# Substitutions in a nanobody designed against RidA

The target was the bacterial enamine deaminase RidA.

Target sequence: MKRSTVNPWPNPIFHDAGILVEDAKRLLFLNGQCAVSPQGESLYPGDMRAQMMGALDNLETVLEHANMSFANVVWMNTYVTDMAIFNEQVAAPMAERLADFDTRPPGVLSCVTVLARPELMIELQMIAAD

Starting nanobody, numbered sequentially like the target: DVQLVESGGGLVNPGGSLRLSCAASGRTYDAYRMGWFRQAPGKEREFVVAISWYTGTPDAVSLEGRFTISRDNAKNTVYLQINSLRPEDTAVYYCASGLYLLGGKYVIGGKKVYWGQGTLVTVSS

Structure prediction before any mutation:
Amino acid sequence: MKRSTVNPWPNPIFHDAGILVEDAKRLLFLNGQCAVSPQGESLYPGDMRAQMMGALDNLETVLEHANMSFANVVWMNTYVTDMAIFNEQVAAPMAERLADFDTRPPGVLSCVTVLARPELMIELQMIAAD
Amino acid sequence: DVQLVESGGGLVNPGGSLRLSCAASGRTYDAYRMGWFRQAPGKEREFVVAISWYTGTPDAVSLEGRFTISRDNAKNTVYLQINSLRPEDTAVYYCASGLYLLGGKYVIGGKKVYWGQGTLVTVSS
């Protein structure tokens, strides 16, 4: 697979405007993940940053079962219940964890009224390729 | 930075059990995936087990079911339980952070990689 970034503007924000994938052999579509334990319990109520990290842990678990890592991610949507909390406490730590894999996946950041459970504050969805 | 300190090593009899601890301090929110490696005399360091820091999901790929990993978030500590110890388990055991899966094996290679100094486990023969 060949993967390249597509940034038509000379000063992109911290996310690539696009990722071009050529000759992919495999595509992995990941279900949206929240900070839910292997036993199905919601984790870290009231702490969107810890919830973001738990959601990334769950996404990483799915990637690894497919023999992939965050380096293979080409798309990520982010859904939050409070944009001010996300901007102040979550955006930077999330970017830092993904930067370990040199990935700045394009996608959508949206605020929603509620996620599947009222205590969940952030949900992340990815697409990966190799 | 994250500092990792292992403890709990020592001399044990074959068939015994041992619990190793790895206490994390500093910027512990950067301790994403932690695990245990070991290095026997004259051998390369080998992966033992790993755990996802925030969900507590074991990501073990390899060794026999004698090795169990767990964590205690309140203490910022990861544990390795070793049961039915054998002389070939004699090694220095290292705690590490910054693991990822590559080609079916856990490797260290992220930008935020941290190691402990190691704790010696000796199983008498």
């Amino acid at each position: 697979m060949k993967r390249s970034t597509v940034n038509p503007w000379p000063n992109p924000i911290f996310h690539d405007a696009g990722i071009l994938v050529e000759d992919a052999k495999r595509l992995l579509f990941l279900n949206g993940q929240c900070a839910v334990s292997p036993q199905g319990e919601s984790l870290y109520p009231g702490d969107m940053r810890a919830q973001m990290m738990g959601a990334l842990d769950n996404l990483e678990t799915v990637l690894e079962h497919a023999n992939m890592s965050f380096a293979n991610v080409v798309w990520m949507n982010t859904y939050v219940t409070d944009m001010a909390i996300f901007n102040e406490q979550v955006a930077a730590p999330m970017a830092e964890r993904l930067a370990d894999f040199d990935t700045r996946p394009p996608g959508v950041l949206s605020c929603v009224t509620v996620l599947a459970r009222p205590e969940l504050m952030i949900e992340l969805q990815m697409i990966a390729a190799d | 930075d994250v500092q990792l300190v292992e403890s709990g090593g020592g001399l044990v009899n074959p068939g015994g059990s041992l619990r190793l601890s790895c206490a994390a301090s500093g910027r512990t929110y950067d301790a994403y995936r932690m695990g245990w490696f070991r290095q026997a005399p004259g051998k390369e360091r080998e992966f033992v087990v790993a755990i996802s820091w925030y969900t507590g999901t074991p990501d073990a790929v390899s060794l026999e079911g004698r090795f169990t990993i767990s964590r205690d978030n309140a203490k910022n500590t990861v544990y390795l339980q070793i049961n039915s110890l054998r002389p070939e388990d004699t090694a220095v055991y290292y705690c590490a952070s910054g693991l990822y899966l590559l080609g079916g094996k856990y490797v260290i290679g992220g930008k935020k990689v941290y190691w402990g100094q190691g704790t010696l486990v000796t199983v008498s023969s």

Everything said here about structures and binding comes from computational prediction, not measurement.

## The binder's loops and the target's charged helices

Trial 1 combined Arg33→Tyr in CDR1 with Lys111→Asn in CDR3. Arg33 had formed salt bridges with target Glu60 and Glu64, while Lys111 had engaged target Ala99, Asp100 and Asp102. With both introduced, the prediction was much looser binding, and the parent, the best design so far, was kept. The variant could not be placed reliably. Removing two positive charges that faced acidic residues was the likely cause.

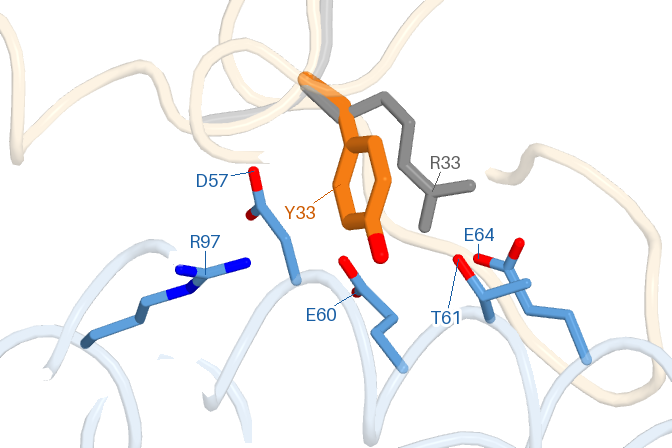
Arg33→Tyr near target Glu60 and Glu64, with the variant laid onto the parent's pose; in the close-ups, old side chains are gray, new ones orange and target residues blue. Each close-up shows one of several predicted models, with close polar atoms joined by dashes; some don't hold up in repeat predictions, and the text doesn't count them.

Trial 2 made Trp53→Asn and Thr55→His in CDR2. Trp53 had only grazed target Asp57, whereas Thr55 had rested against target Gly54 and Asp57, with a backbone hydrogen bond to the latter. For this variant, predicted binding strength shrank sharply, and the parent stayed. No dependable pose emerged. Histidine may have been too bulky, or the tryptophan may have supported the loop's shape.

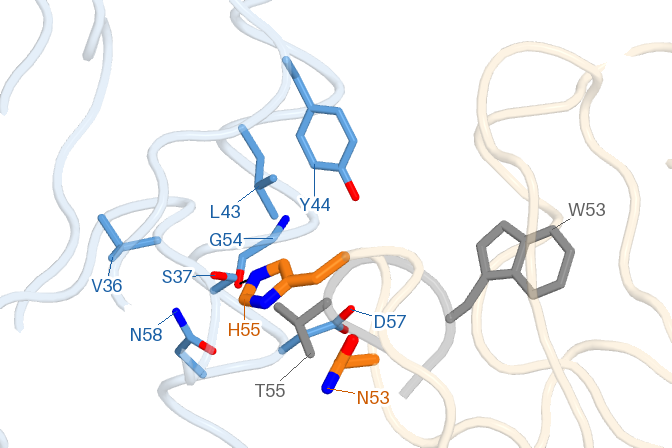
Thr55→His and Trp53→Asn, with target Tyr44, Gly54 and Asp57.

Trial 3 paired Tyr32→Arg in CDR1 with Leu99→Ile in CDR3. Tyr32 had lain against target Met53 and Arg97, and Leu99 had made no lasting contact. The variant was annotated as affinity-enhancing in the prediction and became the parent. Arg32 formed a salt bridge with target Asp100, which perhaps outweighed lying beside the like-charged Arg97. Ile99 made no lasting contact either, though an indirect contribution remained possible.

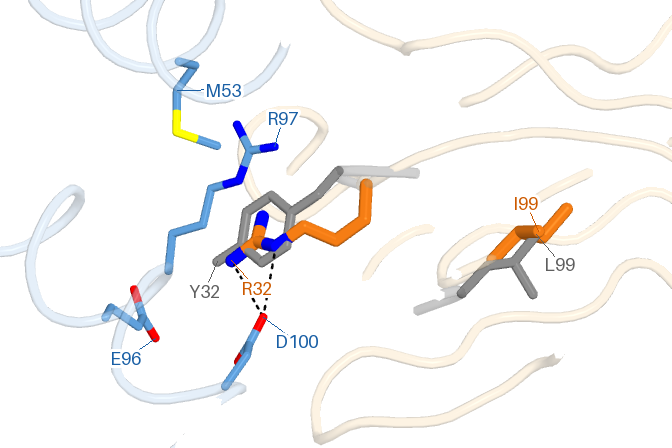
Tyr32→Arg and Leu99→Ile, with target Met53, Arg97 and Asp100.

Trial 4 introduced Ala31→Phe in CDR1 and Gly56→Asn in CDR2. The old residues had brushed target Met53 and Pro38, respectively. The pair was a predicted loss for binding and was dropped. Phe31 gained no real packing, Asn56 lost touch with the target, and binder Thr55 left target Leu43. Glycine allows unusual backbone angles, so replacing it may have disturbed CDR2.

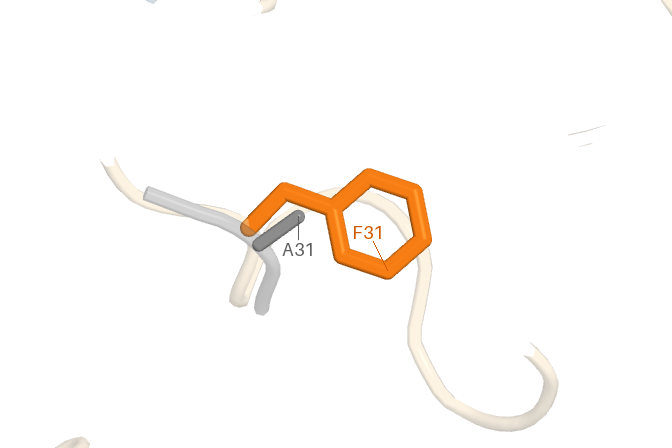
Ala31→Phe, with no target residue close enough to be drawn.

Trial 5 combined the reversion Arg32→Tyr with Ser52→Arg in CDR2. Arg32 had contacted target Arg97 and Asp100, and Ser52 had sat against target Asp57. With these introduced, modelled binding held steady, and the parent was retained. Tyr32 returned to target Met53 and Arg97, while Arg52 formed salt bridges with target Glu60 and Glu64 and a hydrogen bond with Thr61. These new bonds may have offset the lost bridge to Asp100.

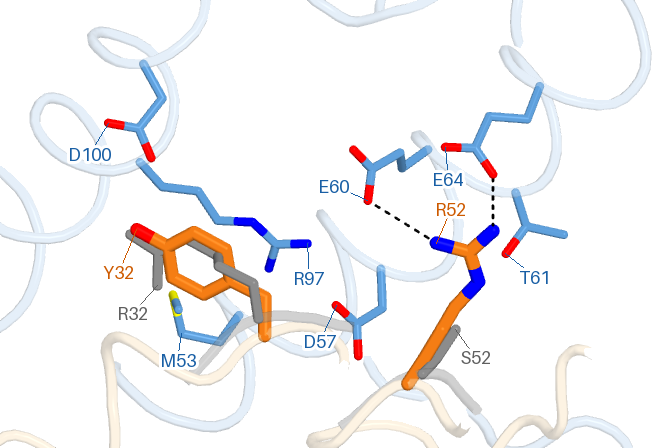
Arg32→Tyr and Ser52→Arg, with target Met53, Glu60, Thr61, Glu64 and Asp100.

Trial 6 made Tyr100→Val and Gly104→Leu in CDR3. Tyr100 had leaned on target Phe101, and Gly104 had lightly touched target Asn67. For this variant, computed binding strength fell, so the parent stood. Val100 still reached Phe101, but Leu104 made no lasting contact and binder Leu101 came away from target Glu64. A shorter side chain at 100 or a stiffer backbone at 104 could have unsettled the loop.

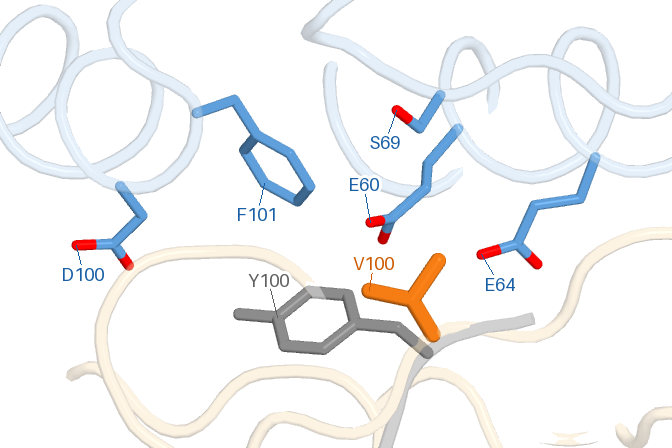
Tyr100→Val, with target Glu64, Asp100 and Phe101.

## CDR2 near target Asp57 and CDR3 near target Glu64

Trial 7 paired Arg33→Lys with Thr55→Ser. Arg33 had bridged to target Glu60 and Glu64. Thr55 had touched target Leu43, Gly54 and Asp57, with a backbone hydrogen bond to Asp57. The variant was classed as affinity-enhancing in the model and became the parent. Lys33 kept only the Glu64 bridge, Ser55 kept only the Asp57 contacts, and binder Tyr106 settled against Glu64. With the substituted residues touching less than before, the contacts did not readily explain the gain.

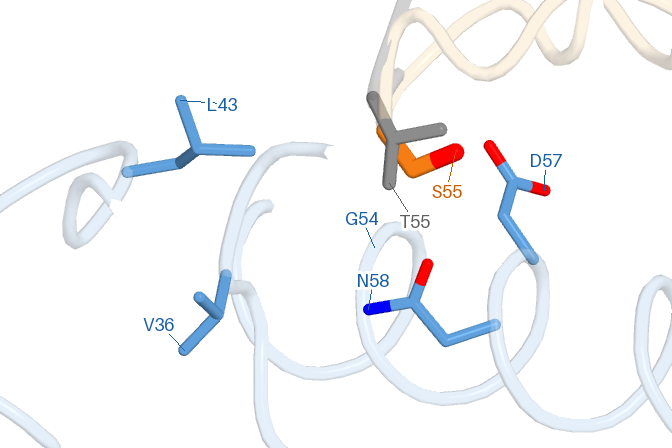
Thr55→Ser, with target Leu43, Gly54 and Asp57.

Trial 8 combined the reversion Ser55→Thr with Tyr100→Arg. Ser55 had held target Asp57, and Tyr100 had rested on target Phe101. The pair was a predicted gain for binding and was carried forward. Thr55 traded Asp57 for target Leu43 and Gly54, Arg100 maintained the Phe101 contact, and binder Tyr29 reached target Met53 and Pro93. Arginine can lie along an aromatic ring while bringing positive charge to an acidic surface, which may have helped.

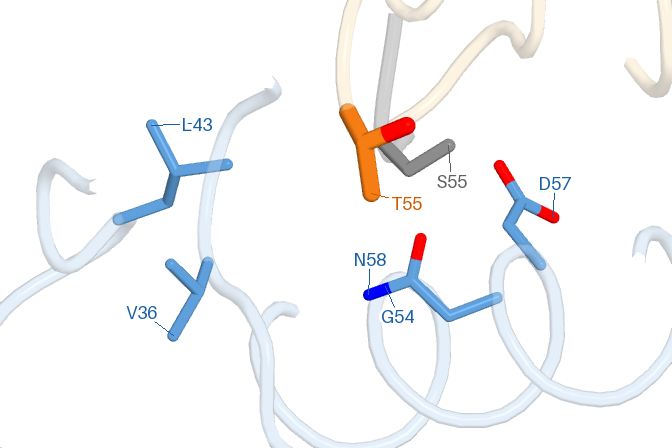
Ser55→Thr, with target Leu43, Gly54 and Asp57.

Trial 9 introduced Gly56→Ala and Leu101→Ala. Gly56 had skimmed target Pro38, and Leu101 had nestled against target Glu64 and His65. With both in place, the prediction was far looser binding, and the parent was kept. Ala56 still skimmed Pro38. Ala101 touched Glu64 and made a backbone hydrogen bond to it but no longer reached His65, and binder Tyr29 lost its contacts. Reduced packing at 101 or the missing glycine could have been responsible.

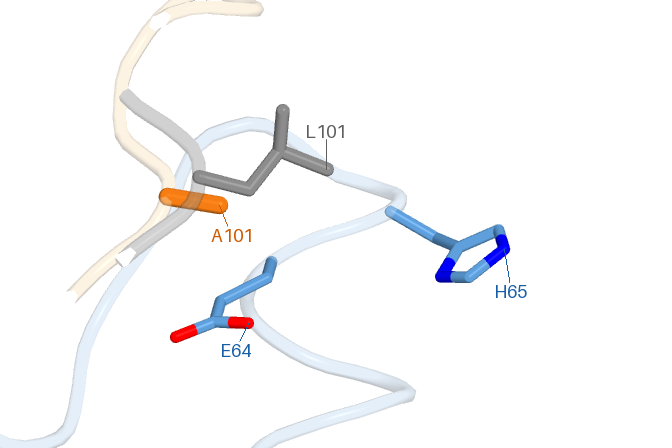
Leu101→Ala, with target Glu64 and His65.

Trial 10 made Arg32→Phe and Leu101→Phe. In this parent, Arg32 had lain against target Arg97 without bridging to Asp100, and Leu101 had touched target Glu64 and His65. For this variant, predicted binding strength declined, and it was set aside. Phe32 met target Met53 and Arg97, while the binder's new Phe101 exchanged His65 for target Asn67. Binder Tyr29 again lost its contacts. The rigid rings may have fitted this largely polar surface less well than the flexible originals.

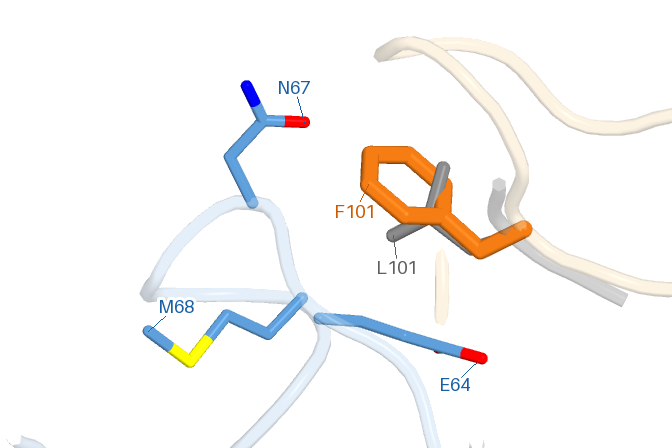
Leu101→Phe near target Glu64, Asn67 and Met68, with the parent laid onto the variant's pose.

Trial 11 paired Ala31→Leu with Thr55→Ser. Ala31 had made no lasting contact, and Thr55 had sat against target Leu43 and Gly54. The variant was annotated as affinity-enhancing in the prediction and became the parent. Leu31 only brushed target Met53, while Ser55 restored the backbone hydrogen bond to target Asp57. In CDR3, Arg100 gained a salt bridge with target Asp100, and Gly104 and Tyr106 gained hydrogen bonds to target Asn67 and Glu64. Better seating of the whole binder seemed the likely reason. Since Tyr29 lost its contacts here too, they appeared dispensable.

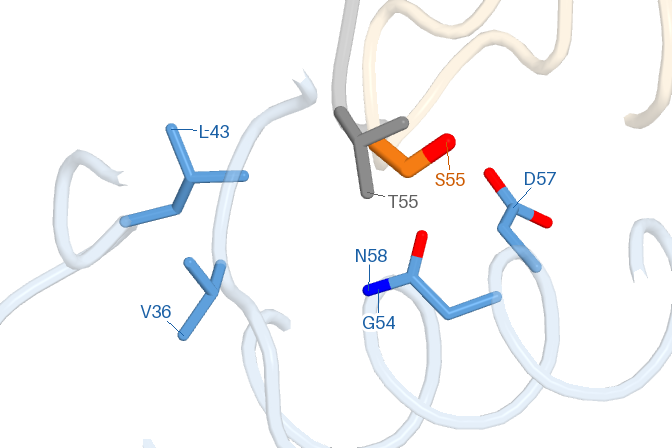
Thr55→Ser, shown beside target Leu43, Gly54 and Asp57.

Trial 12 combined Ser52→Asn with Arg100→Lys. Ser52 had touched target Asp57, and Arg100 had bridged to target Asp100 while lying on Phe101. The pair was a large predicted loss for binding and was discarded. Asn52 added a hydrogen bond to target Thr61. Lys100 stayed on Phe101 but bonded to the backbone of Asp100, leaving the salt bridge to binder Arg32, and binder Tyr106 lost its hydrogen bond to target Glu64. Lysine may have been a poor stand-in for arginine's broad, flat tip, although Asn52 could share the blame.

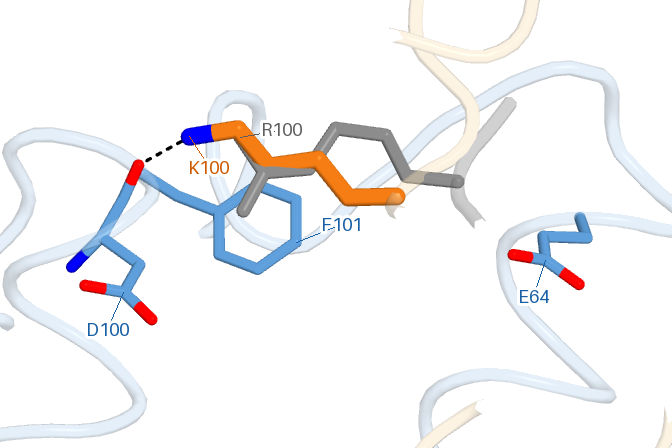
Arg100→Lys, with target Glu64, Asp100 and Phe101.

Trial 13 made Ser55→Thr and Arg100→Gly. Ser55 had engaged target Asp57, and Arg100 had engaged target Asp100 and Phe101. With these introduced, modelled binding loosened, and the parent remained. Thr55 kept the backbone hydrogen bond and touched target Leu43 and Gly54. Gly100 merely grazed target Glu64, and binder Gly104, Tyr106 and Lys111 lost hydrogen bonds. Because threonine had served at 55 in earlier parents, removing the arginine was the likelier cause.

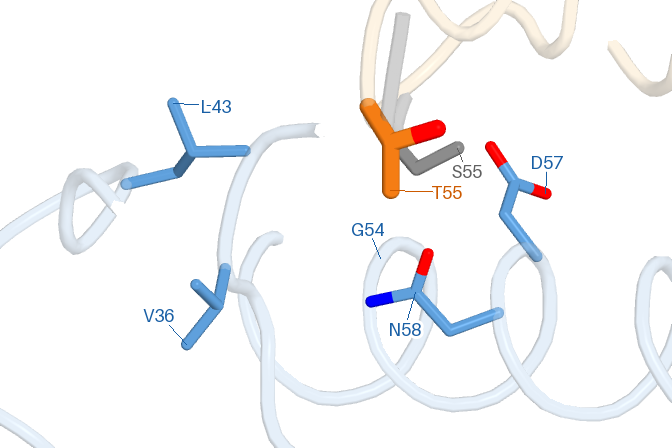
Ser55→Thr, shown beside target Leu43, Gly54 and Asp57.

## The target's loops and the neighboring helices

Trial 14 introduced Tyr54→Ala in CDR2 and Tyr106→Phe in CDR3. Tyr54 had lain against target Met53 and Asp57, with backbone hydrogen bonds to Tyr44 and Asp57. Tyr106 had hydrogen-bonded to target Glu64. For this variant, predicted binding strength dropped steeply, and the parent was kept. The model found no trustworthy placement. Losing a ring at one site and a hydroxyl at the other probably weakened separate anchors at once.

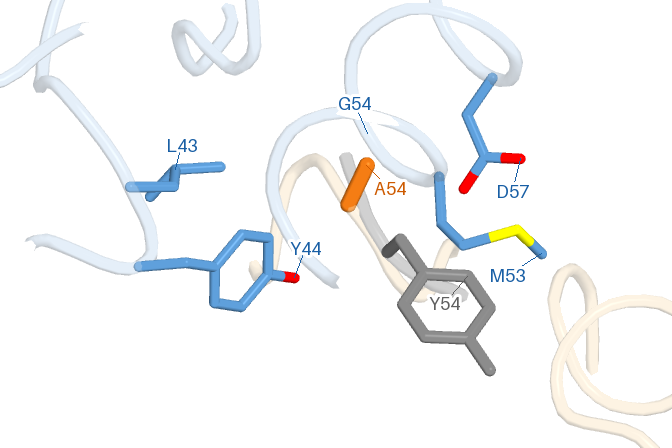
Tyr54→Ala, with target Tyr44, Met53 and Asp57.

Trial 15 paired Ser52→Leu with Thr57→Ala in CDR2. Ser52 had rested against target Asp57, and binder Thr57 against target Pro38. The variant was annotated as strongly affinity-lowering in the prediction and was dropped. Its position on the target was uncertain. Unlike the arginine tried at 52, leucine could offer no polar bonds to the acidic helix, and alanine may have been too short to reach Pro38.

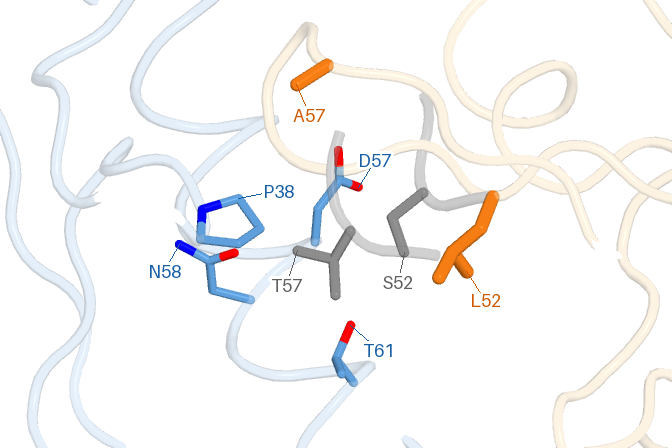
Ser52→Leu and Thr57→Ala, with target Pro38, Asp57 and Thr61.

Trial 16 combined Trp53→Ser with Lys111→Gln. Trp53 had lightly touched target Tyr44 and Asp57. Lys111 had lain against target Asp100 and made a backbone hydrogen bond with it. The pair was a large computed loss for binding, so the parent stood. No reliable complex was obtained. Both positions had now been replaced in separate unsuccessful pairs, suggesting, without isolating either, that the tryptophan's bulk or the lysine's charge mattered.

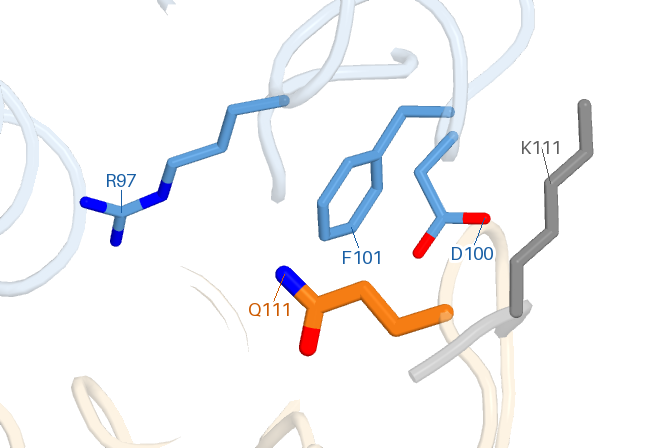
Lys111→Gln near target Arg97, Asp100 and Phe101, with the variant laid onto the parent's pose.

Trial 17 made Thr57→Tyr and Tyr106→Arg. Thr57 had touched target Pro38, and Tyr106 had hydrogen-bonded to target Glu64. With both introduced, the prediction was much looser binding, and the parent was retained. Tyr57 spread across target Val36, Ser37 and Pro38 and bonded to the Ser37 backbone, while Arg106 met target His65 instead of Glu64. The binder shifted, breaking the bridge from its Arg100 to target Asp100. The new local contacts apparently came at the expense of the overall fit.

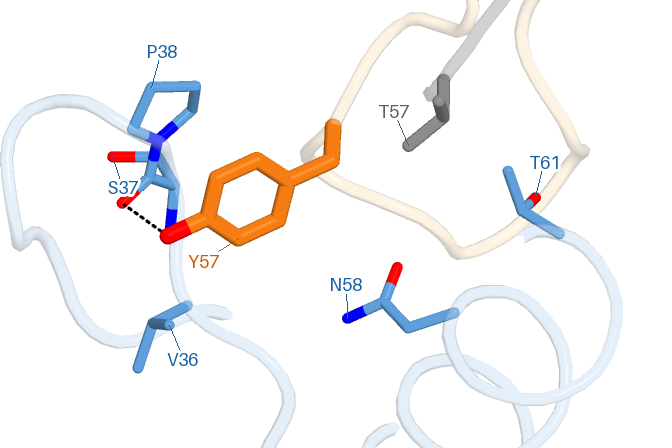
Thr57→Tyr, with target Val36, Ser37 and Pro38.

## What this surface of RidA asks of a binder

The best design came from trial 11 and differed from the start by Ala31→Leu, Tyr32→Arg, Arg33→Lys, Thr55→Ser, Leu99→Ile and Tyr100→Arg. It was predicted to bind far better than the starting nanobody, with a confidently modelled interface.

Final sequence: DVQLVESGGGLVNPGGSLRLSCAASGRTYDLRKMGWFRQAPGKEREFVVAISWYSGTPDAVSLEGRFTISRDNAKNTVYLQINSLRPEDTAVYYCASGIRLLGGKYVIGGKKVYWGQGTLVTVSS

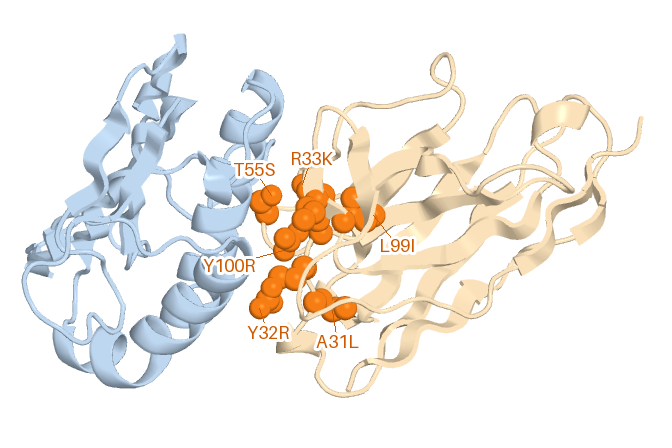
The whole final complex, with the target pale blue, the binder pale orange and side chains that differ from the start as orange spheres.

Because substitutions came in pairs, preferences at single positions remained inferences. The predictions favored positive side chains facing the target's acidic helices: binder Lys33 at Glu64, Lys111 at Asp100 and Lys112 at Glu96. At binder position 100 they favored arginine, which both bridged to target Asp100 and lay against Phe101. Binder Arg32 was accommodated beside target Arg97, though its own salt bridge did not persist.

In CDR2, the predictions favored aromatic Tyr54 against target Met53 and Asp57, serine or threonine at 55, and Thr57 against target Pro38. Position 52 suited serine, with arginine apparently tolerated. In CDR3, they favored Leu101 for packing and Tyr106 for its hydrogen bond, both at target Glu64, along with Gly104 beside target Asn67.

The predictions argued against removing the binder's positive charges at 33, 100 or 111, shrinking Tyr54, or putting asparagine or leucine at 52. They also favored leaving binder Trp53 and Gly56 alone despite their slight contacts, and avoiding larger side chains that gain local contacts while pulling the other loops off the target.